The starting design is a nanobody modelled against isoform 2 of the mammalian UDP-N-acetylglucosamine transferase subunit ALG13.

Target: MKCVFVTVGTTSFDDLIACVSAPDSLQKIESLGYNRLILQIGRGTVVPEPFSTESFTLDVYRYKDSLKEDIQKADLVISHAGAGSCLETLEKGKPLVVVINEKLMNNHQLELAKQLHKEGHLFYCTCSTLPGLLQSMDLSTLKCYPPGQPEKFSAFLDKVVGLQK

Starting nanobody: QVQLVESGGGSVQAGGSLRLSCAASGSISSMNIAGWYRQAPGKQRELVAAIIGDTLPFYADFVKGRFTISRDNAKNTVYLQMNSLKPEDTAVYYCKAVKLSEDSIFDWDAYWGQGTQVTVSS

Here is the predicted structure of the unmutated complex.
């Protein structure tokens, strides 16, 4: 059994929820071998209808006390760019796709995200490119960080912790 | 809002040990990343060790297993245990903490301590 966990933290990201719950996206997710999708939608106003078939389950919720259990049982995490969900995912060694809400980011944030992606430290996309990424992405190349050896984090760590800041 | 104060520096003979502490005036548990940097005279400041979240450490290659970073959120403190010290470890050691935005990992605030001197004699 393979699960995709989608999280937006305590915020609203209706475009992401609508994108991943669209019929085409659900078909792509199932075709990649996943049989469960969990949507944590926060304050969002797009509320997909939960369902369950013999081969696929869609669950939807707004909040839990912690995301740790859902991250732990996920085989892929698709997350807004919030610190809590992104770092918990990396700390648990789970594959992470960060979806950028370009409406909320300034130019410096977008440039940093593109650079980290170009350097292979994370996959990111927008809602318009996410369905294509799911079909074309070789998820076997997304590697969990081994405990105590975050070598792929080096460039991200340098930018985040900043020698000049 | 957060102030960081390092302590535990001093002079020690080669092969000796020191434990650096970094006490925070605000909650260190709200900081997503904490770390130690050092700067020797005439050199650029360099990362020594960092801890991501509560559990995920990162060490520079020159550490070679001699140093251990840890954090104790109940005591609001980050530690660097330095063993098998060498004269080339002589530097001012700085604590750094980073709070990432809940809305974006690409937006952050960073806080530095004032530094503590470590001197290792041959």
């Amino acid at each position: 059994m393979k699960c995709v966990f989608v999280t937006v933290g305590t915020t609203s990201f209706d475009d992401l929820i609508a994108c991943v719950s669209a019929p085409d996206s659900l078909q792509k997710i199932e075709s990649l071998g996943y049989n469960r999708l969990i949507l944590q939608i926060g304050r969002g106003t797009v509320v997909p209808e939960p369902f369950s078939t013999e081969s696929f389950t869609l669950d939807v919720y707004r909040y839990k006390d912690s995301l740790k259990e859902d991250i732990q049982k996920a085989d892929l995490v698709i997350s807004h760019a919030g610190a809590g969900s992104c770092l918990e995912t990396l700390e648990k060694g789970k594959p992470l796709v960060v979806v950028i809400n370009e409406k909320l980011m300034n130019n410096h944030q977008l440039e940093l995200a593109k650079q980290l992606h170009k350097e292979g430290h994370l996959f990111y996309c927008t809602c318009s490119t996410l369905p294509g990424l799911l079909q074309s992405m070789d998820l076997s190349t997304l590697k969990c960080y081994p405990p105590g050896q975050p070598e792929k984090f080096s460039a991200f760590l340098d930018k985040v912790v900043g020698l000049q800041k | 809002q957060v102030q960081l104060v390092e302590s535990g520096g001093g002079s020690v003979q080669a092969g000796g040990s020191l434990r650096l502490s970094c006490a925070a005036s605000g909650s260190i548990s709200s900081m997503n990343i904490a770390g130690w940097y050092r700067q020797a005279p005439g050199k650029q400041r360099e990362l020594v060790a960092a801890i991501i979240g509560d559990t995920l450490p990162f060490y520079a290659d020159f550490v070679k297993g001699r140093f251990t970073i840890s954090r104790d959120n109940a005591k609001n403190t980050v530690y660097l245990q330095m063993n098998s010290l060498k004269p080339e470890d002589t530097a001012v050691y700085y604590c750094k903490a980073v709070k990432l935005s809940e809305d974006s990992i690409f937006d952050w605030d960073a806080y530095w301590g004032q530094g503590t001197q470590v001197t290792v004699s041959s």

Numbering runs sequentially along each chain. The nanobody's CDR1 and CDR2 rest on the target's helical residues L87, F153 and L157, and CDR2 hydrogen-bonds to target E91. CDR3 stretches across target A83, Q109, V160 and V161. All structures here are computed, and every outcome comes from a model's score for the interface, not from measurement. Each trial is compared with the template, the best design up to that point.

## Trial 1: Position 108

What does W108->Q do in CDR3?

Result: Predicted binding is weaker. Tryptophan lies against target L112 and V160 and hydrogen-bonds to the V160 backbone. With glutamine, the model cannot place the binder reliably. Glutamine can also donate a hydrogen bond, so the missing ingredient is probably the broad ring.

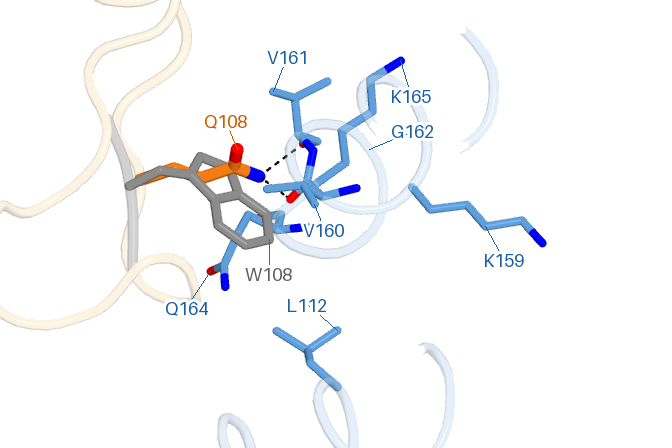
W108->Q near target L112 and V160, with the old side chain gray, the new one orange and target residues blue. Here and below, any dashes link polar atoms that lie close in one sampled model; a bond that most other predictions lack is treated as absent in the text.

## Trial 2: Position 32

How does N32->D fare in CDR1?

Result: The score is essentially unchanged, and the template stays. Both similarly shaped side chains touch target L87, and the added charge seems tolerated. Elsewhere, binder S101 loses its backbone bond to target A83, and binder I105 leaves target F156.

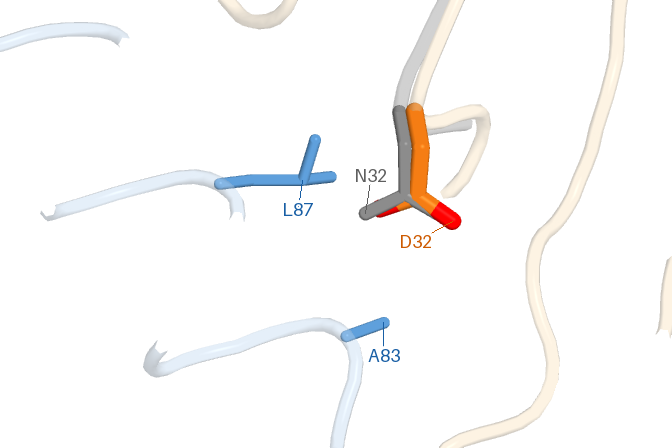
N32->D beside target A83 and L87.

## Trial 3: Position 33

What follows from I33->G, also in CDR1?

Result: The swap is expected to reduce affinity. Isoleucine makes a hydrophobic contact with target L157, while the glycine variant has no dependable pose. Removing the side chain likely leaves a gap and loosens the loop.

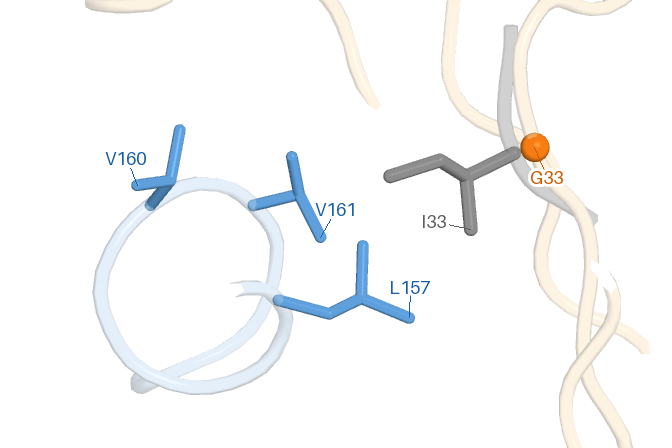
I33->G near target L157, V160 and V161.

## Trial 4: Position 58

What about F58->W in CDR2?

Result: Predicted binding stays about level, so the swap is not kept. Phenylalanine only grazes target S154, and the larger tryptophan settles against it. Extra ring surface on a small polar residue apparently adds little.

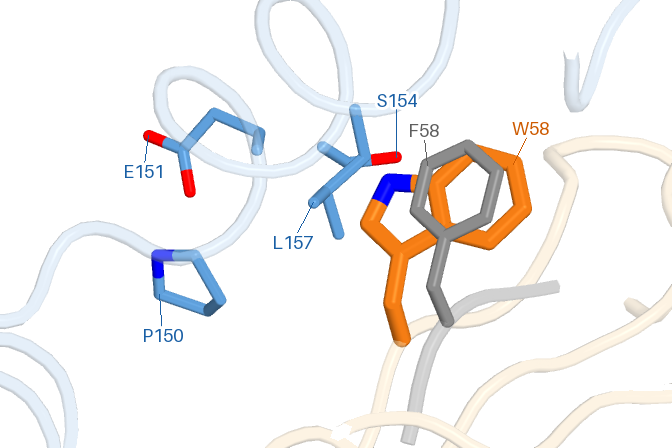
F58->W near target P150, S154 and L157.

## Trial 5: Position 104

How does CDR3 take S104->H?

Result: The variant is far inferior by the score. Serine just brushes target A81 and G82, and with histidine the pose becomes uncertain. A ring may not fit so near the target's loop, or may disturb the shape of CDR3.

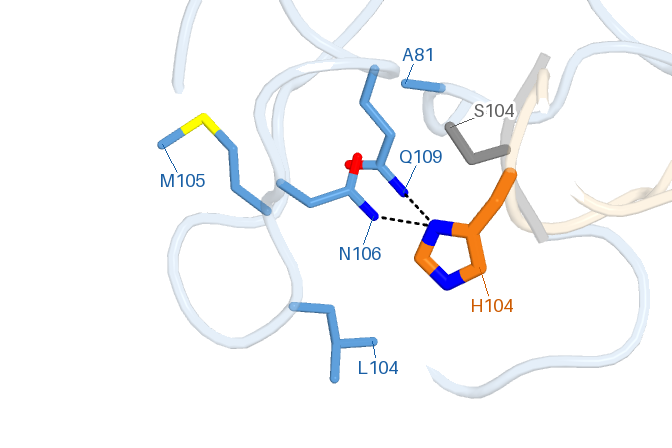
S104->H near target A81, L104 and M105.

## Trial 6: Position 106

What happens with F106->N in CDR3?

Result: Affinity is expected to fall. Phenylalanine nestles among target I100, M105, Q109 and A113, a largely hydrophobic group. The asparagine variant yields no trustworthy placement, plausibly because a small amide cannot fill that space.

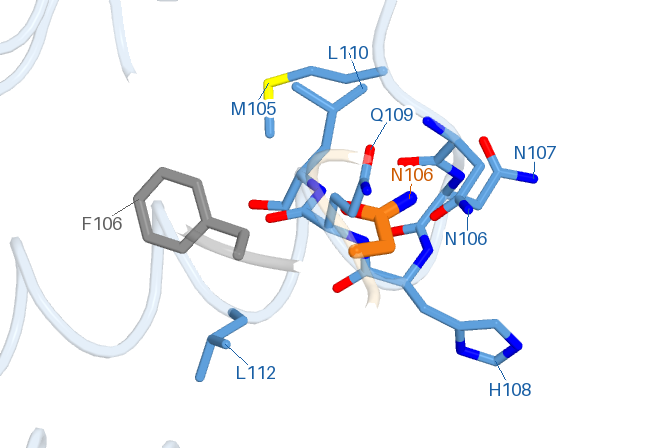
F106->N near target M105, Q109 and L112, with the variant laid onto the earlier pose.

## Trial 7: Positions 50 and 55

How does the CDR2 pair A50->D/T55->S compare?

Result: It is inferior by the score. Alanine has no steady target contact, whereas threonine hydrogen-bonds to target E91 through both backbone and side chain. The variant's pose is unreliable. Serine keeps a hydroxyl, which casts some suspicion on the new charge at 50, but the two effects cannot be separated.

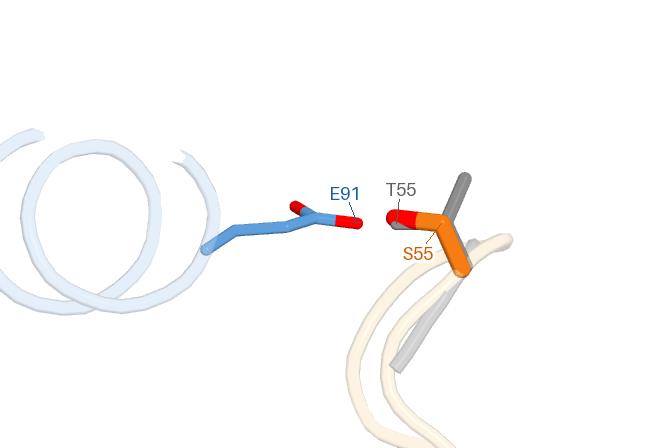
T55->S at target E91, with the variant laid onto the earlier pose.

## Trial 8: Positions 103 and 107

What comes of D103->L/D107->N in CDR3?

Result: The pair gives weaker predicted binding, with no well-defined pose. D103 only skims target A81 and G82, and D107 skims target Q109. Two negative charges disappear together, but such faint contacts do not explain the loss.

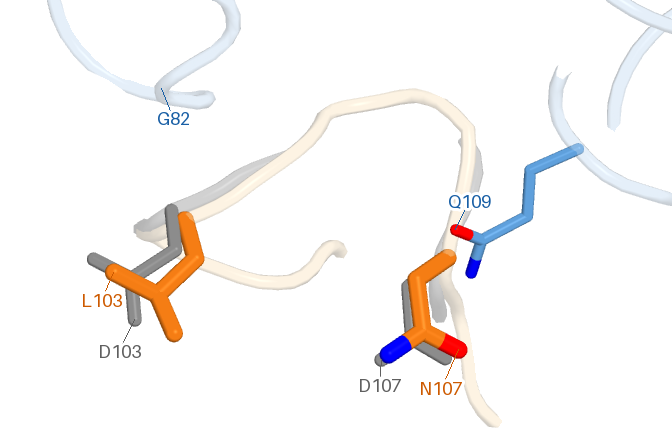
D103->L/D107->N near target G82 and Q109.

## Trial 9: Position 96

What does K96->F do at the base of CDR3?

Result: The swap is expected to enhance affinity, and it joins the template. Lysine touches target V161 and hydrogen-bonds to the backbone of V161 and G162. Phenylalanine gives up those bonds but covers both L157 and V161, a hydrophobic patch that probably suits a ring better than a charge.

The binder's framework also engages: Y37 hydrogen-bonds to target D158, and R45 meets target L163. Meanwhile, binder V98 and I105 lose touch with target V161 and F156, respectively.

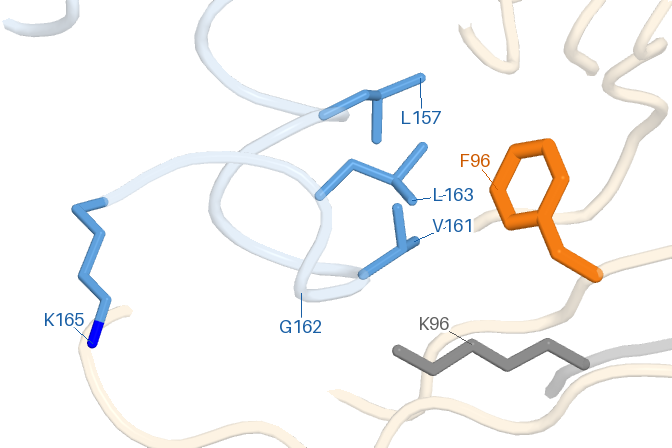
K96->F beside target L157, V161 and G162.

## Trial 10: Positions 58 and 100

How does F58->H/L100->F fare, spanning CDR2 and CDR3?

Result: Predicted binding is stronger, and both swaps are carried forward. In the current template, F58 lies on target P150 and F153. Histidine keeps those contacts and adds a hydrogen bond to target S154. At 100, phenylalanine presents a larger surface to the same target residues as leucine, A83 and L87. Either swap, or both, could account for the gain.

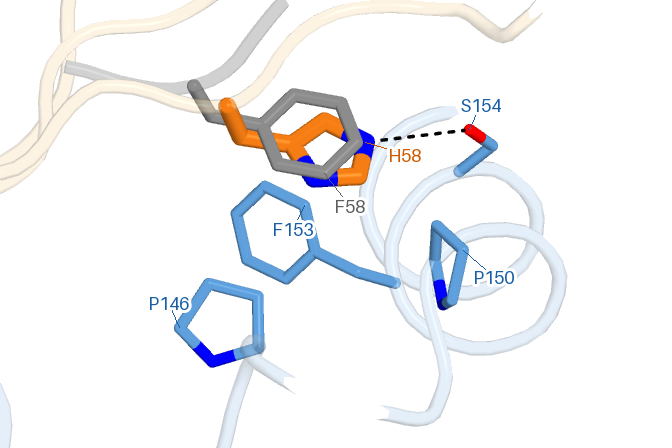
F58->H near target P150, F153 and S154.

## Trial 11: Position 98

What is the effect of V98->K in CDR3?

Result: A large drop in affinity is predicted. Valine now sits against target V160, and with lysine the model finds no convincing arrangement. Burying a long, charged side chain on this hydrophobic surface is probably costly.

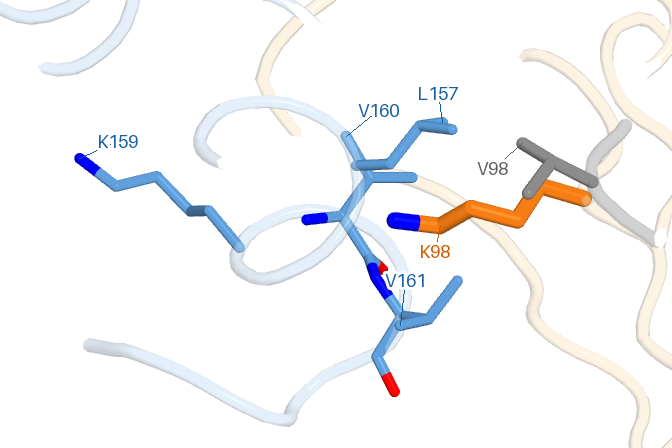
V98->K near target L157, V160 and V161, with the variant laid onto the earlier pose.

## Trial 12: Position 105

What about I105->K, further along CDR3?

Result: This variant is superior by the score and becomes the template. Isoleucine contacts target A83, C86 and L122 and shares a backbone hydrogen bond with A81. The pose shifts, and lysine instead lies along target L104, near the like charge of target R43.

Binder I33 and I52 gain contact with target L87, and I52 also reaches Y145. Binder N32 leaves target L87, binder F106 leaves target A81, and binder D54 loses its backbone bond to target E91. Lysine's own contacts do not explain the gain, which may come from the overall repositioning.

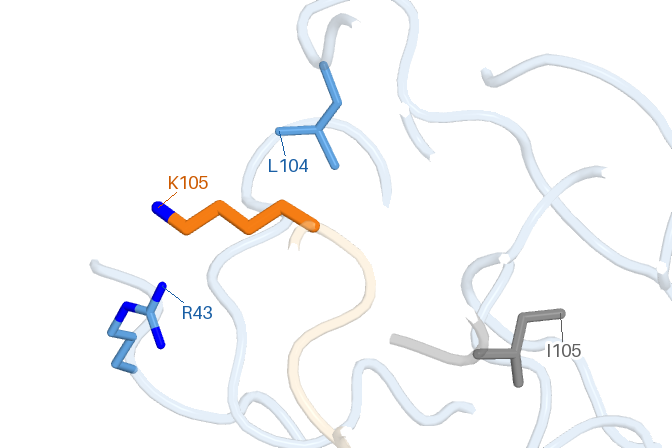
I105->K near target R43 and L104, with the old binder laid onto the new pose.

## Trial 13: Positions 58 and 108

How does H58->Y/W108->F compare?

Result: The pair is expected to reduce affinity. Tyrosine stays on target P150 and F153 but lacks the hydrogen bond to S154. Phenylalanine keeps target H108 and V160, yet loses Q109 and the bond to the V160 backbone. Binder D103 also releases target T11, although a few contacts form elsewhere. The lost hydrogen bonds are a plausible cause, but neither swap can be singled out.

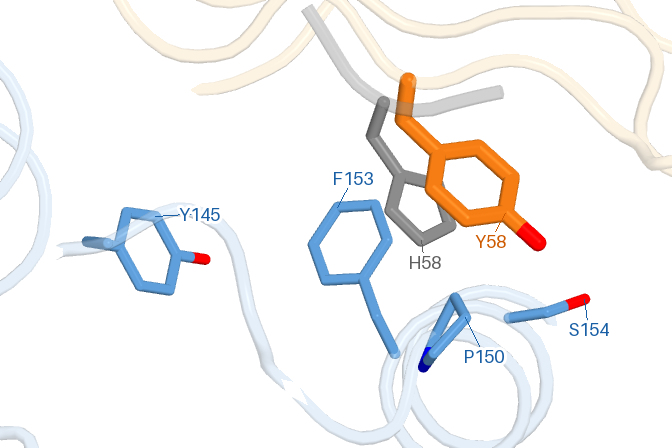
H58->Y near target P150, F153 and S154.

## Trial 14: Position 55

What does T55->I do in CDR2?

Result: Predicted binding is much weaker. Isoleucine preserves the backbone hydrogen bond to target E91, but puts a hydrocarbon against the glutamate where threonine offers a bonding hydroxyl. That mismatch is the likely cost. Farther off, binder E102 and D103 lose contacts with target T10 and T11, while binder F106 gains one with target Q109.

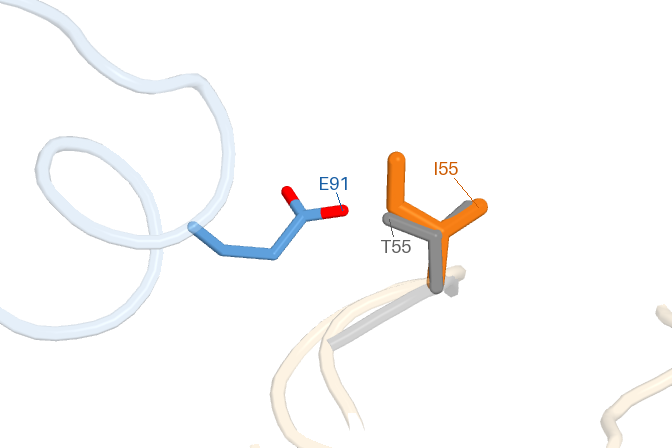
T55->I at target E91.

## Trial 15: Position 101

How does CDR3 respond to S101->N?

Result: By the score, the variant is inferior. Serine's backbone hydrogen-bonds to target Q109, whereas asparagine holds no steady contact. Neighbouring binder F100 also comes away from target G84, F156 and V160. Despite new contacts in CDR1 and CDR2, the larger side chain seems to unsettle this stretch of loop.

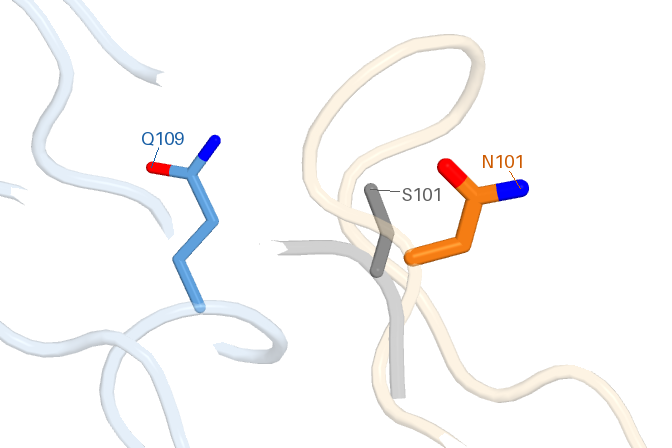
S101->N beside target Q109.

## What the target wants

The best design carries F58->H/K96->F/L100->F/I105->K. It is far superior to the start by the score, and its interface is modelled with confidence.

Final nanobody: QVQLVESGGGSVQAGGSLRLSCAASGSISSMNIAGWYRQAPGKQRELVAAIIGDTLPHYADFVKGRFTISRDNAKNTVYLQMNSLKPEDTAVYYCFAVKFSEDSKFDWDAYWGQGTQVTVSS

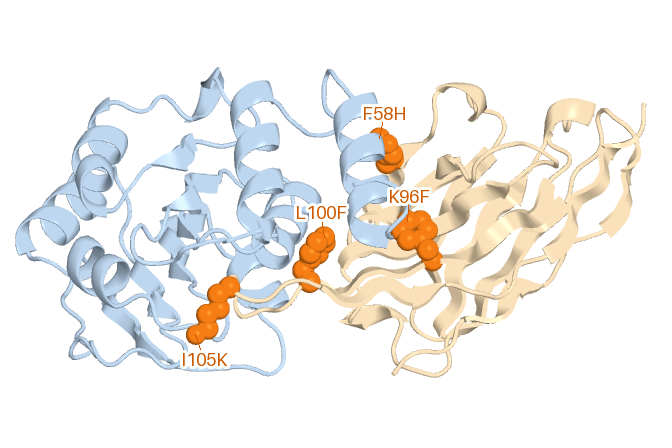
The final complex, with the target pale blue, the binder pale orange and the changed side chains as orange spheres.

The predictions favor hydrophobic cover for the target's helical surface at L87, F153, L157, V160 and V161. The binder supplies it through aliphatic I33, I52 and V98 and aromatic F96, F100 and W108, with framework Y37, L47 and W112 extending the patch.

Around that core, they favor well-placed polar groups: the hydroxyl of binder T55 for target E91, and possibly binder H58 for target S154. In the final pose, binder D54 and D103 also form salt bridges with target K68 and R43, respectively. Lysine is preferred to isoleucine at binder position 105, though perhaps only through the shifted pose.

The predictions argue against a positive charge at binder position 98, a hydrophobic replacement at 55, larger side chains in place of the serines at 101 and 104, and stripping hydrophobic bulk from 33, 106 or 108.